The target is a winged helix-turn-helix transcriptional regulator from Cyanophyceae, a cyanobacterial protein, and the sequence may represent just one domain of it. The binding site is mostly helical, mixing leucines with polar and positively charged side chains. The binder is a nanobody, numbered sequentially along its chain rather than by an antibody scheme. All structures and shifts in binding described here are computed, and none has been confirmed by measurement.

Target sequence: MPKSSSRVRFPASYLGQLTQLLQLLSDETRLSLVLWLAQGESSVSELCAELKLPQSTVSHHLGLLRLAGLVQSRRQGRQVYYHINQVLWRRMASSFFDHLPEGEVRRLTLDRFVIQELP

Starting nanobody, the first lead: EVQLVESGGGLVQPGGSLRLSCAASGRDSPIDNMGWFRQAPGQEREFVALISRDGSDTDYSDSAKGRFTISRDNAKNTVYLQMNSLKPEDTGVYFCAATGLGNFFQIYWGQGTQVTVSS

Structure prediction before any mutation:
Amino acid sequence: MPKSSSRVRFPASYLGQLTQLLQLLSDETRLSLVLWLAQGESSVSELCAELKLPQSTVSHHLGLLRLAGLVQSRRQGRQVYYHINQVLWRRMASSFFDHLPEGEVRRLTLDRFVIQELP
Amino acid sequence: EVQLVESGGGLVQPGGSLRLSCAASGRDSPIDNMGWFRQAPGQEREFVALISRDGSDTDYSDSAKGRFTISRDNAKNTVYLQMNSLKPEDTGVYFCAATGLGNFFQIYWGQGTQVTVSS
């Protein structure tokens, strides 16, 4: 079968879940927190300094990310450090690529943007 | 569609205690994580406490740790916040928050319950 048989349809349940994830990340502060934490763990004071935001604002958005399971915390002495929940993010990424056709490299192309599974 | 209803707020003197409750109800949306946020006048909503579905994972803000205890009763779909040694700075509206079991990214909010700590 030609090109139409190579296309996939994402299940409605997965699209709903992905939509809610994107809505949660549509806030500029929450997205900035996630992008910063993806590069390494940080304390609240470091996040406040980097984002130049009040602690109550950072605490609010971290609380939402923790409630949704996107970030986790660990205590070291009197400091609390936040980090990406790699298990959840890996599960979401795996679920995304599992819906694409199997092959050498699973990817989705949006004109000049490519979303590609990493080894 | 999950509805969250908080109760147990009120006026209390410094050093006193309150127990907040939040009952979750709704069709076809099992509850996963639950937590508490609070908002003082003129401030952003801030994280207070979080509890996982099985209760094994709890987390607290620095201001709550040691004074507040979060717990839940899954048979009643209810989360509790036991607040001890209350201070004037704990004054605010306390909001219950929860995520659905099938979609961790959708966050549901209650209407809030007022807690006032003053002599």
């Amino acid at each position: 079968m030609p090109k139409s048989s190579s296309r996939v349809r994402f299940p409605a349940s997965y699209l709903g879940q992905l939509t809610q994830l994107l809505q949660l990340l549509s806030d500029e502060t929450r997205l900035s927190l996630v992008l910063w934490l993806a590069q390494g763990e940080s304390s609240v004071s470091e996040l406040c300094a980097e984002l130049k935001l009040p602690q109550s604002t950072v605490s609010h958005h971290l609380g939402l990310l923790r409630l949704a399971g996107l970030v986790q915390s660990r205590r070291q002495g009197r400091q609390v450090y936040y980090h990406i929940n790699q298990v959840l993010w890996r599960r979401m990424a795996s679920s995304f690529f599992d819906h694409l056709p199997e092959g050498e490299v699973r990817r989705l192309t949006l004109d000049r943007f490519v979303i590609q599974e990493l080894p | 569609e999950v509805q969250l209803v908080e109760s147990g707020g009120g006026l209390v003197q410094p050093g006193g205690s309150l127990r907040l409750s939040c009952a979750a109800s709704g069709r076809d949306s099992p509850i996963d994580n639950m937590g508490w946020f609070r908002q003082a006048p003129g401030q952003e909503r801030e994280f207070v406490a979080l509890i996982s579905r099985d209760g094994s994972d709890t987390d607290y803000s620095d201001s709550a740790k040691g004074r507040f205890t979060i717990s839940r009763d899954n048979a009643k779909n209810t989360v509790y916040l036991q607040m001890n040694s209350l201070k004037p700075e704990d004054t605010g509206v306390y909001f219950c928050a929860a995520t659905g079991l099938g979609n961790f990214f959708q966050i549901y909010w209650g209407q809030g319950t007022q807690v006032t700590v003053s002599s």

## Candidate 1

A97Y/T99W/F105D alters the nanobody's CDR3. A97 grazes target L67, T99 rests against it, and F105 nestles among target Q17, Q20, L21, L70, L88 and M92. The predicted effect on binding is strongly unfavorable. No reliable pose emerges. Crowding at L67 and a charge in a greasy pocket are both plausible causes.

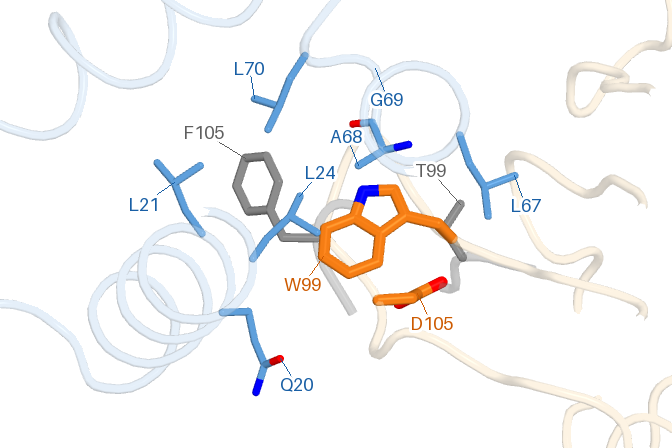
F105D and T99W laid onto the lead's pose near target L21, L67 and L70, with old side chains gray, new ones orange and target residues blue. Dashes in these pictures mark polar contacts in a single prediction; the description keeps to bonds found in a majority of the models.

## Candidate 2

N33L/Q106S/I107Y changes CDR1 residue N33, which hydrogen-bonds to the backbone of target L67, along with Q106 and I107, which lie against target Q20 and L67 respectively. Introduced into this binder, the set is a predicted setback. S106 loses contact, while Y107 reaches Q20 and A68. L33 still touches L67, but its side chain cannot hydrogen-bond, which may contribute.

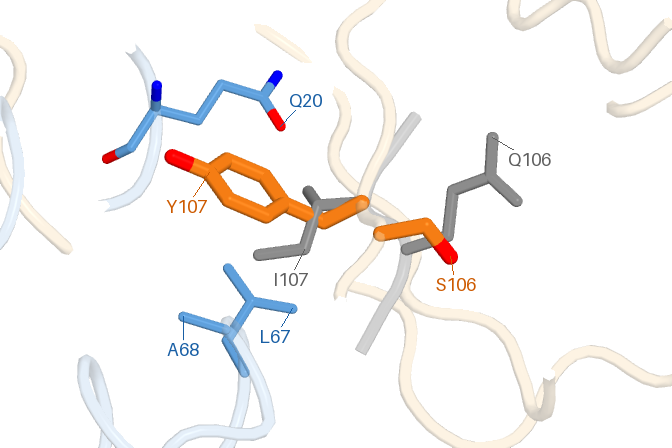
I107Y and Q106S with target Q20, L67 and A68.

## Candidate 3

A97G/N103G/F104I replaces light CDR3 contacts: A97 with target L67, N103 with Q17 and Q20, and F104 with Q17 and A68. Following these changes, predicted binding is essentially unaltered, and the current lead stays. G103 and I104 make no lasting contact, and binder T99 gains a hydrogen bond to the L67 backbone. The old side chains probably contribute little in this pose.

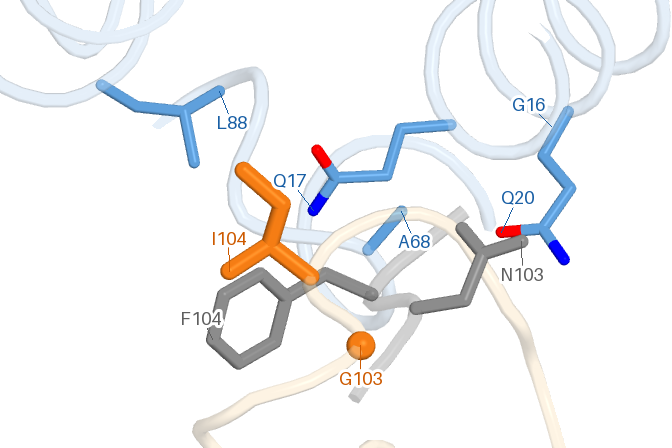
F104I and N103G with target Q17, Q20 and A68.

## Candidate 4

N33G/L50A/F105Q removes the N33 bond to target L67, the contact of CDR2 residue L50 with target R66, and the pocket-filling ring of F105. With these changes in place, predicted binding falls. G33 and A50 only brush L67, and Q105 only brushes Q20. Binder F104 moves against L21, apparently too little to replace the lost packing.

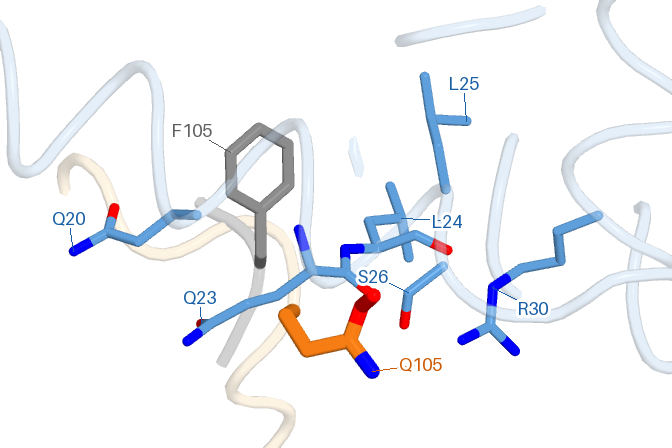
F105Q with target Q20, Q23 and L24.

## Candidate 5

G35F/T99V/I107P centers on target L67, which G35 in CDR1 skims and T99 and I107 lean against. The modelled binder plausibly binds worse, and it finds no dependable pose. A ring at 35 could crowd L67 and proline could distort CDR3, but these effects cannot be separated.

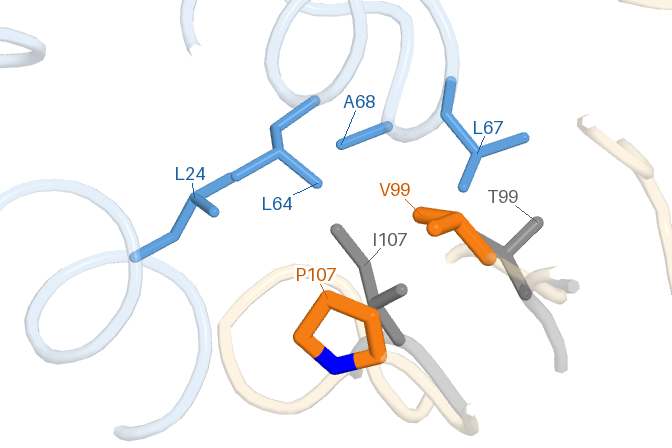
I107P and T99V laid onto the lead's pose near target L64, L67 and A68.

## Candidate 6

N33H/G35R/A97T replaces the hydrogen-bonding N33 and two small residues at the edge of target L67. In the prediction, this seems to hurt binding badly. The pose is unresolved. All three side chains grow, possibly leaving too little room for the leucine.

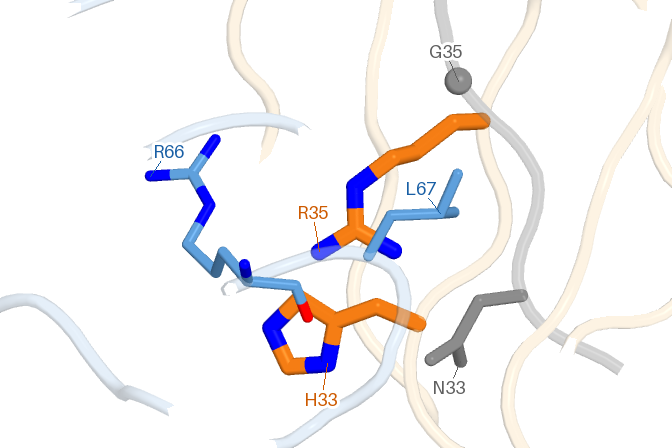
G35R and N33H with target R66 and L67.

## Candidate 7

A97Q/F105E changes the alanine beside target L67 and the phenylalanine among target L21, L70, L88 and M92. The computed effect is strongly unfavorable for binding, with no trustworthy pose. Every polar replacement of F105 belongs to a losing candidate, suggesting a need for a hydrophobic side chain, though none is tested alone.

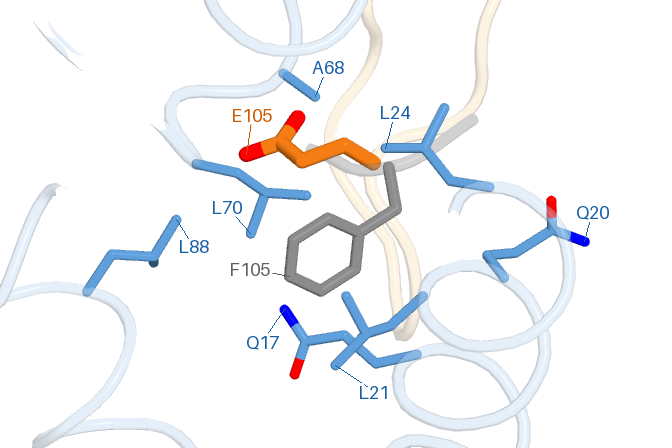
F105E laid onto the lead's pose near target L21, L70 and L88.

## Candidate 8

G35D/D59P/N103S involves G35, near target L67; D59 in CDR2, salt-bridged to target R66; and N103, which skims Q17 and Q20. Together they are a large predicted setback. No convincing pose forms. Proline cannot keep the salt bridge, and aspartate beside a leucine may be costly to bury.

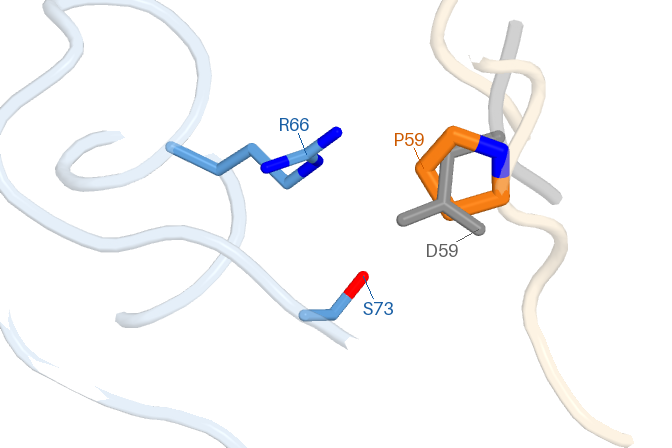
D59P with target R66 and S73.

## Candidate 9

S52N/T99A changes S52 in CDR2, which has no steady contact, and T99, which rests against target L67. Following this pair, predicted binding is enhanced, and the candidate becomes the current lead. N52 stays off the target, while A99 still meets L67. The smaller side chain may let the leucine seat more comfortably, though an indirect effect of N52 is possible.

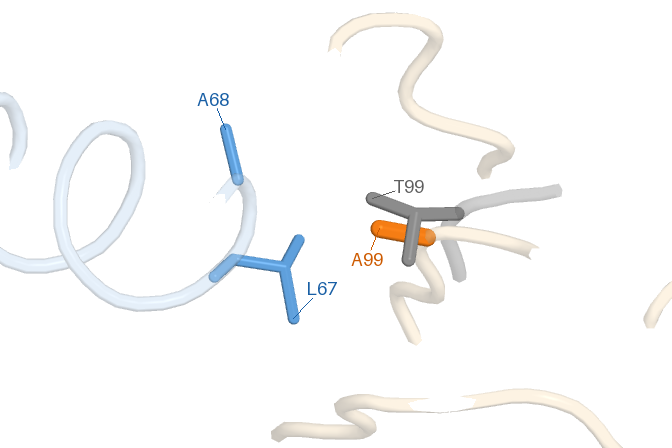
T99A with target L67 and A68.

## Candidate 10

G35P/N103F replaces G35, at the edge of target L67, and N103, which in the current lead hydrogen-bonds to target Q20. With both in place, predicted binding falls sharply. P35 presses on L67 and F103 spreads over L88, R91, M92 and S95, but binder N33 loses its bond to the L67 backbone. The added packing may come at the expense of the fit around L67.

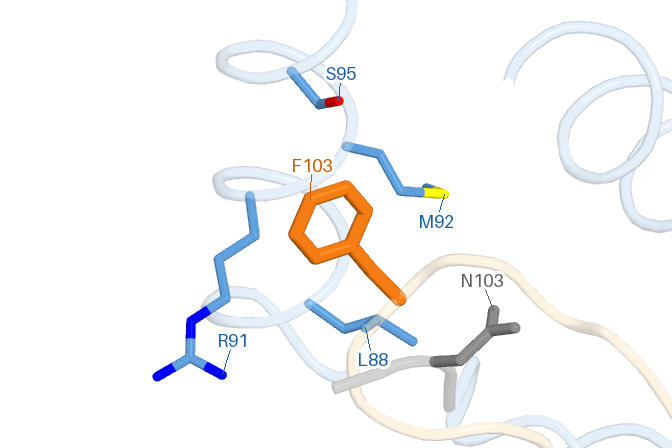
N103F with target L88, R91, M92 and S95.

## Candidate 11

D57F/A97V changes CDR2 residue D57, salt-bridged to target R66 in the current lead, and A97, which grazes L67. The resulting binder is expected to bind worse. V97 makes firmer contact with L67, but F57 finds no partner and binder D59 loses its hydrogen bond to target Y82. Giving up the charge pair is a likely cost.

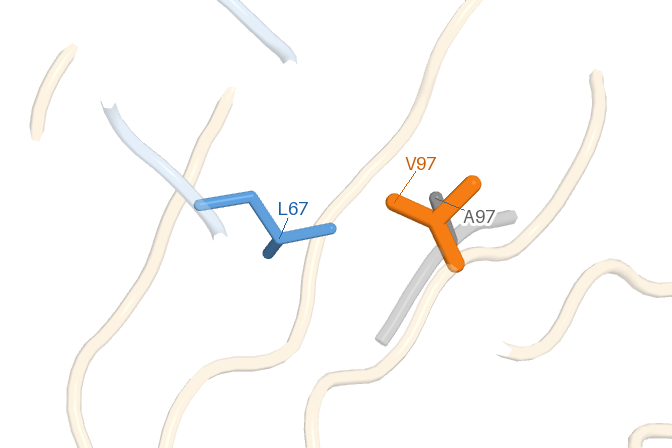
A97V with target L67.

## Candidate 12

G102N/F104L/I107L alters CDR3, where G102 brushes target Q17, F104 lies against L88, and I107 against L64 and L67. The set seems binding-neutral in the model and is not carried forward. N102 skims R91, L104 settles among Y14, Q17, L18 and M92, and L107 keeps L67 while its backbone bonds to Q20. Gains may be offset by losses elsewhere, including binder L50's contact with L67.

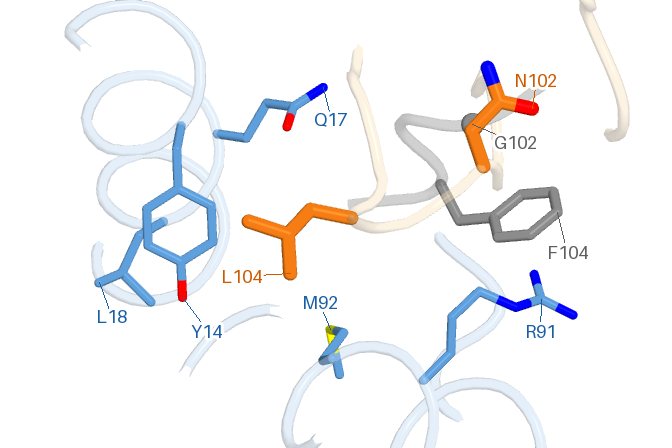
F104L and G102N with target Y14, Q17, L18, R91 and M92.

## Candidate 13

N33K/A97F/F104Y changes N33, now bonded to the backbones of target R66 and L67, along with A97 beside L67 and F104 against L88. The predicted effect is strongly unfavorable. No pose is credible. Lysine brings a positive charge near R66, and a ring at 97 probably lacks room.

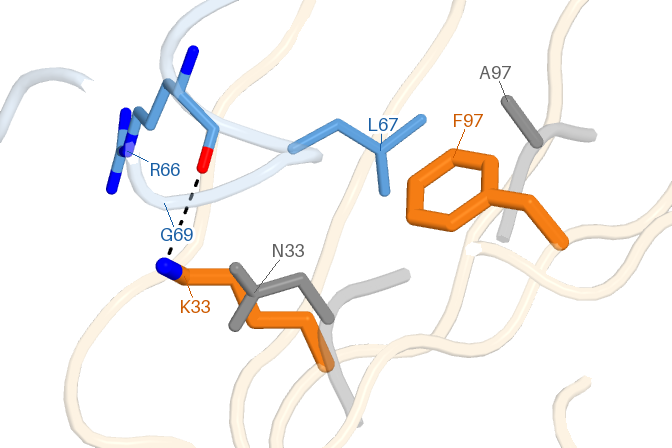
N33K and A97F with target R66, L67 and G69.

## Candidate 14

G35L/F104Y/I107V changes G35, which skims target L67; F104, against L88; and I107, against L64 and L67. Introduced into the current lead, they are a predicted setback. L35 contacts G63 and L67, Y104 adds A68, and V107 loses L64. Binder F47 and L50 lose their contacts with G63 and L67 respectively, suggesting that bulk at 35 displaces its neighbors.

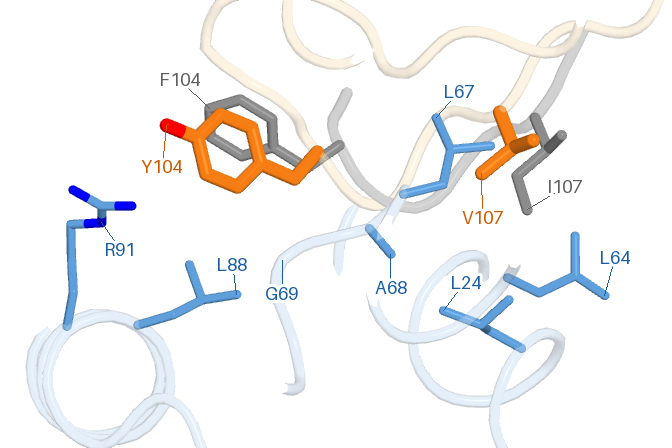
F104Y and I107V with target L64, L67, A68 and L88.

## Candidate 15

N33S/G35E/F104L replaces the backbone-binding N33, the glycine near target L67 and the ring against target L88. Following these changes, predicted binding is reduced. S33 and L104 keep only faint contacts. E35 forms a salt bridge with R66, but binder D57 loses its own, and F47 and L50 give up the same contacts as with L35. Even a complementary charge may not justify filling this space.

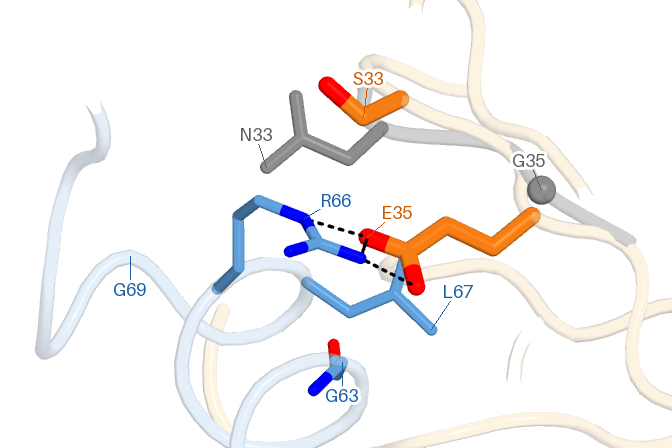
G35E and N33S with target G63, R66 and L67.

## Candidate 16

D57R/A99L changes the aspartate paired with target R66 and the alanine against target L67. With these in place, predicted binding falls. R57 trades the salt bridge for a hydrogen bond to the S73 backbone, and L99 meets A68 instead of L67. The result fits a preference for an acid at 57, a small residue at 99, or both.

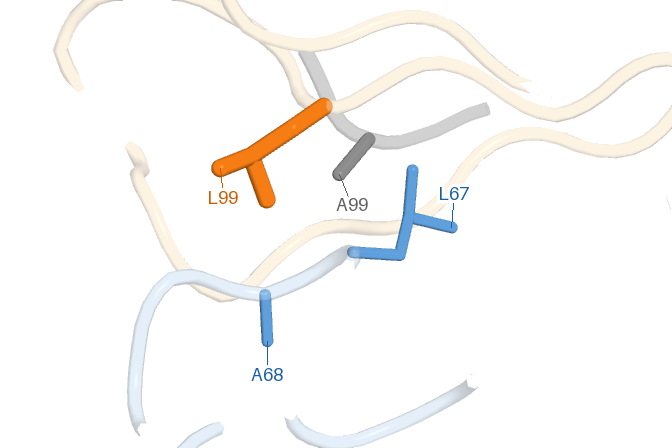
A99L with target L67 and A68.

## Candidate 17

D32N/G100I/N103D changes D32 in CDR1 and G100 in CDR3, neither in steady contact, and N103, which hydrogen-bonds to target Q20. The modelled binder plausibly binds better and becomes the current lead. N32 and I100 stay off the target, while D103 makes a backbone-to-backbone hydrogen bond with M92. In the framework, F37 gains L67 and F47 gains H60. CDR3 appears to reseat, but no single change can take the credit.

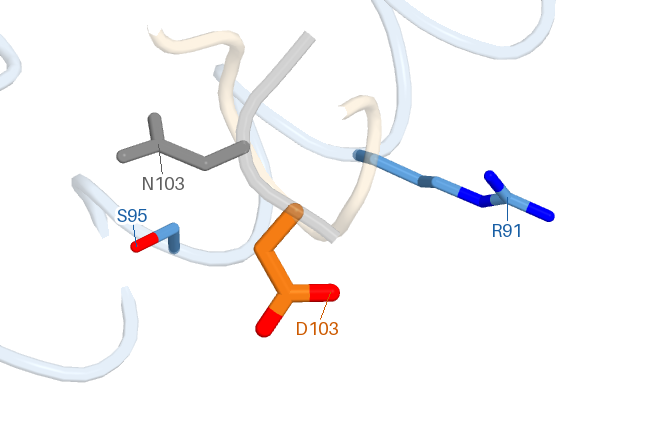
N103D with target R91 and S95.

## Candidate 18

L50Y/D59L/F104Y changes L50, against target R66 and L67; D59, which pairs with R66 and hydrogen-bonds to Y82; and F104, now among Y14, Q17, L18, L21, M92 and S95. Computationally, this seems to hurt binding severely. Y50 keeps both neighbors, L59 touches R66 and V80 without polar bonds, and Y104 is left with only L88. Binder A97 and A99 also lose L67. The lost charge pair and the vacated hydrophobic patch probably both matter.

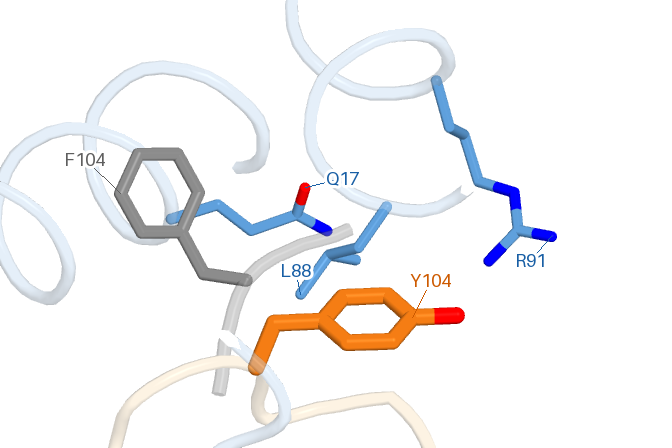
F104Y with target Q17, L88 and R91.

## What the target wants

The best design is candidate 17, which carries D32N/S52N/T99A/G100I/N103D. It is predicted to bind far better than the start, with moderate confidence in its modelled interface.

Final sequence: EVQLVESGGGLVQPGGSLRLSCAASGRDSPINNMGWFRQAPGQEREFVALINRDGSDTDYSDSAKGRFTISRDNAKNTVYLQMNSLKPEDTGVYFCAAAILGDFFQIYWGQGTQVTVSS

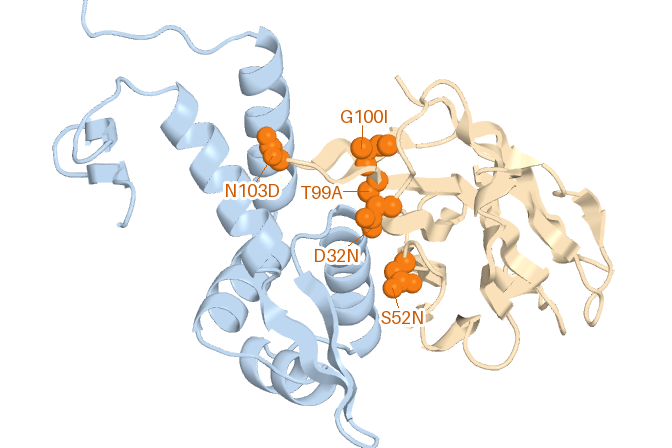
The final complex, with the target pale blue, the binder pale orange and side chains that differ from the start as orange spheres.

Because changes always come in groups, preferences at single positions are inferences. The predictions favor a close fit around target L67, with glycine at binder position 35, small residues at 97 and 99, and a hydrophobic wall of F37, L50, I107 and W109. They also favor asparagine at 33 to hydrogen-bond with the target backbone, and aspartates at 57 and 59 to pair with target R66 and reach S73 and Y82.

In CDR3, they favor F105 against target L21, L24, L70 and M92, with F104 covering the adjoining patch around Y14 and L18. Aliphatic residues at 104 are tolerated in some earlier candidates, as is leucine at 107, whereas tyrosine at 104 appears only in losing ones.

The predictions argue against any side chain at 35, bulk at 97 or 99, polar residues at 105, and loss of N33 or either CDR2 acid facing R66. New contacts that displace these features do not improve predicted binding.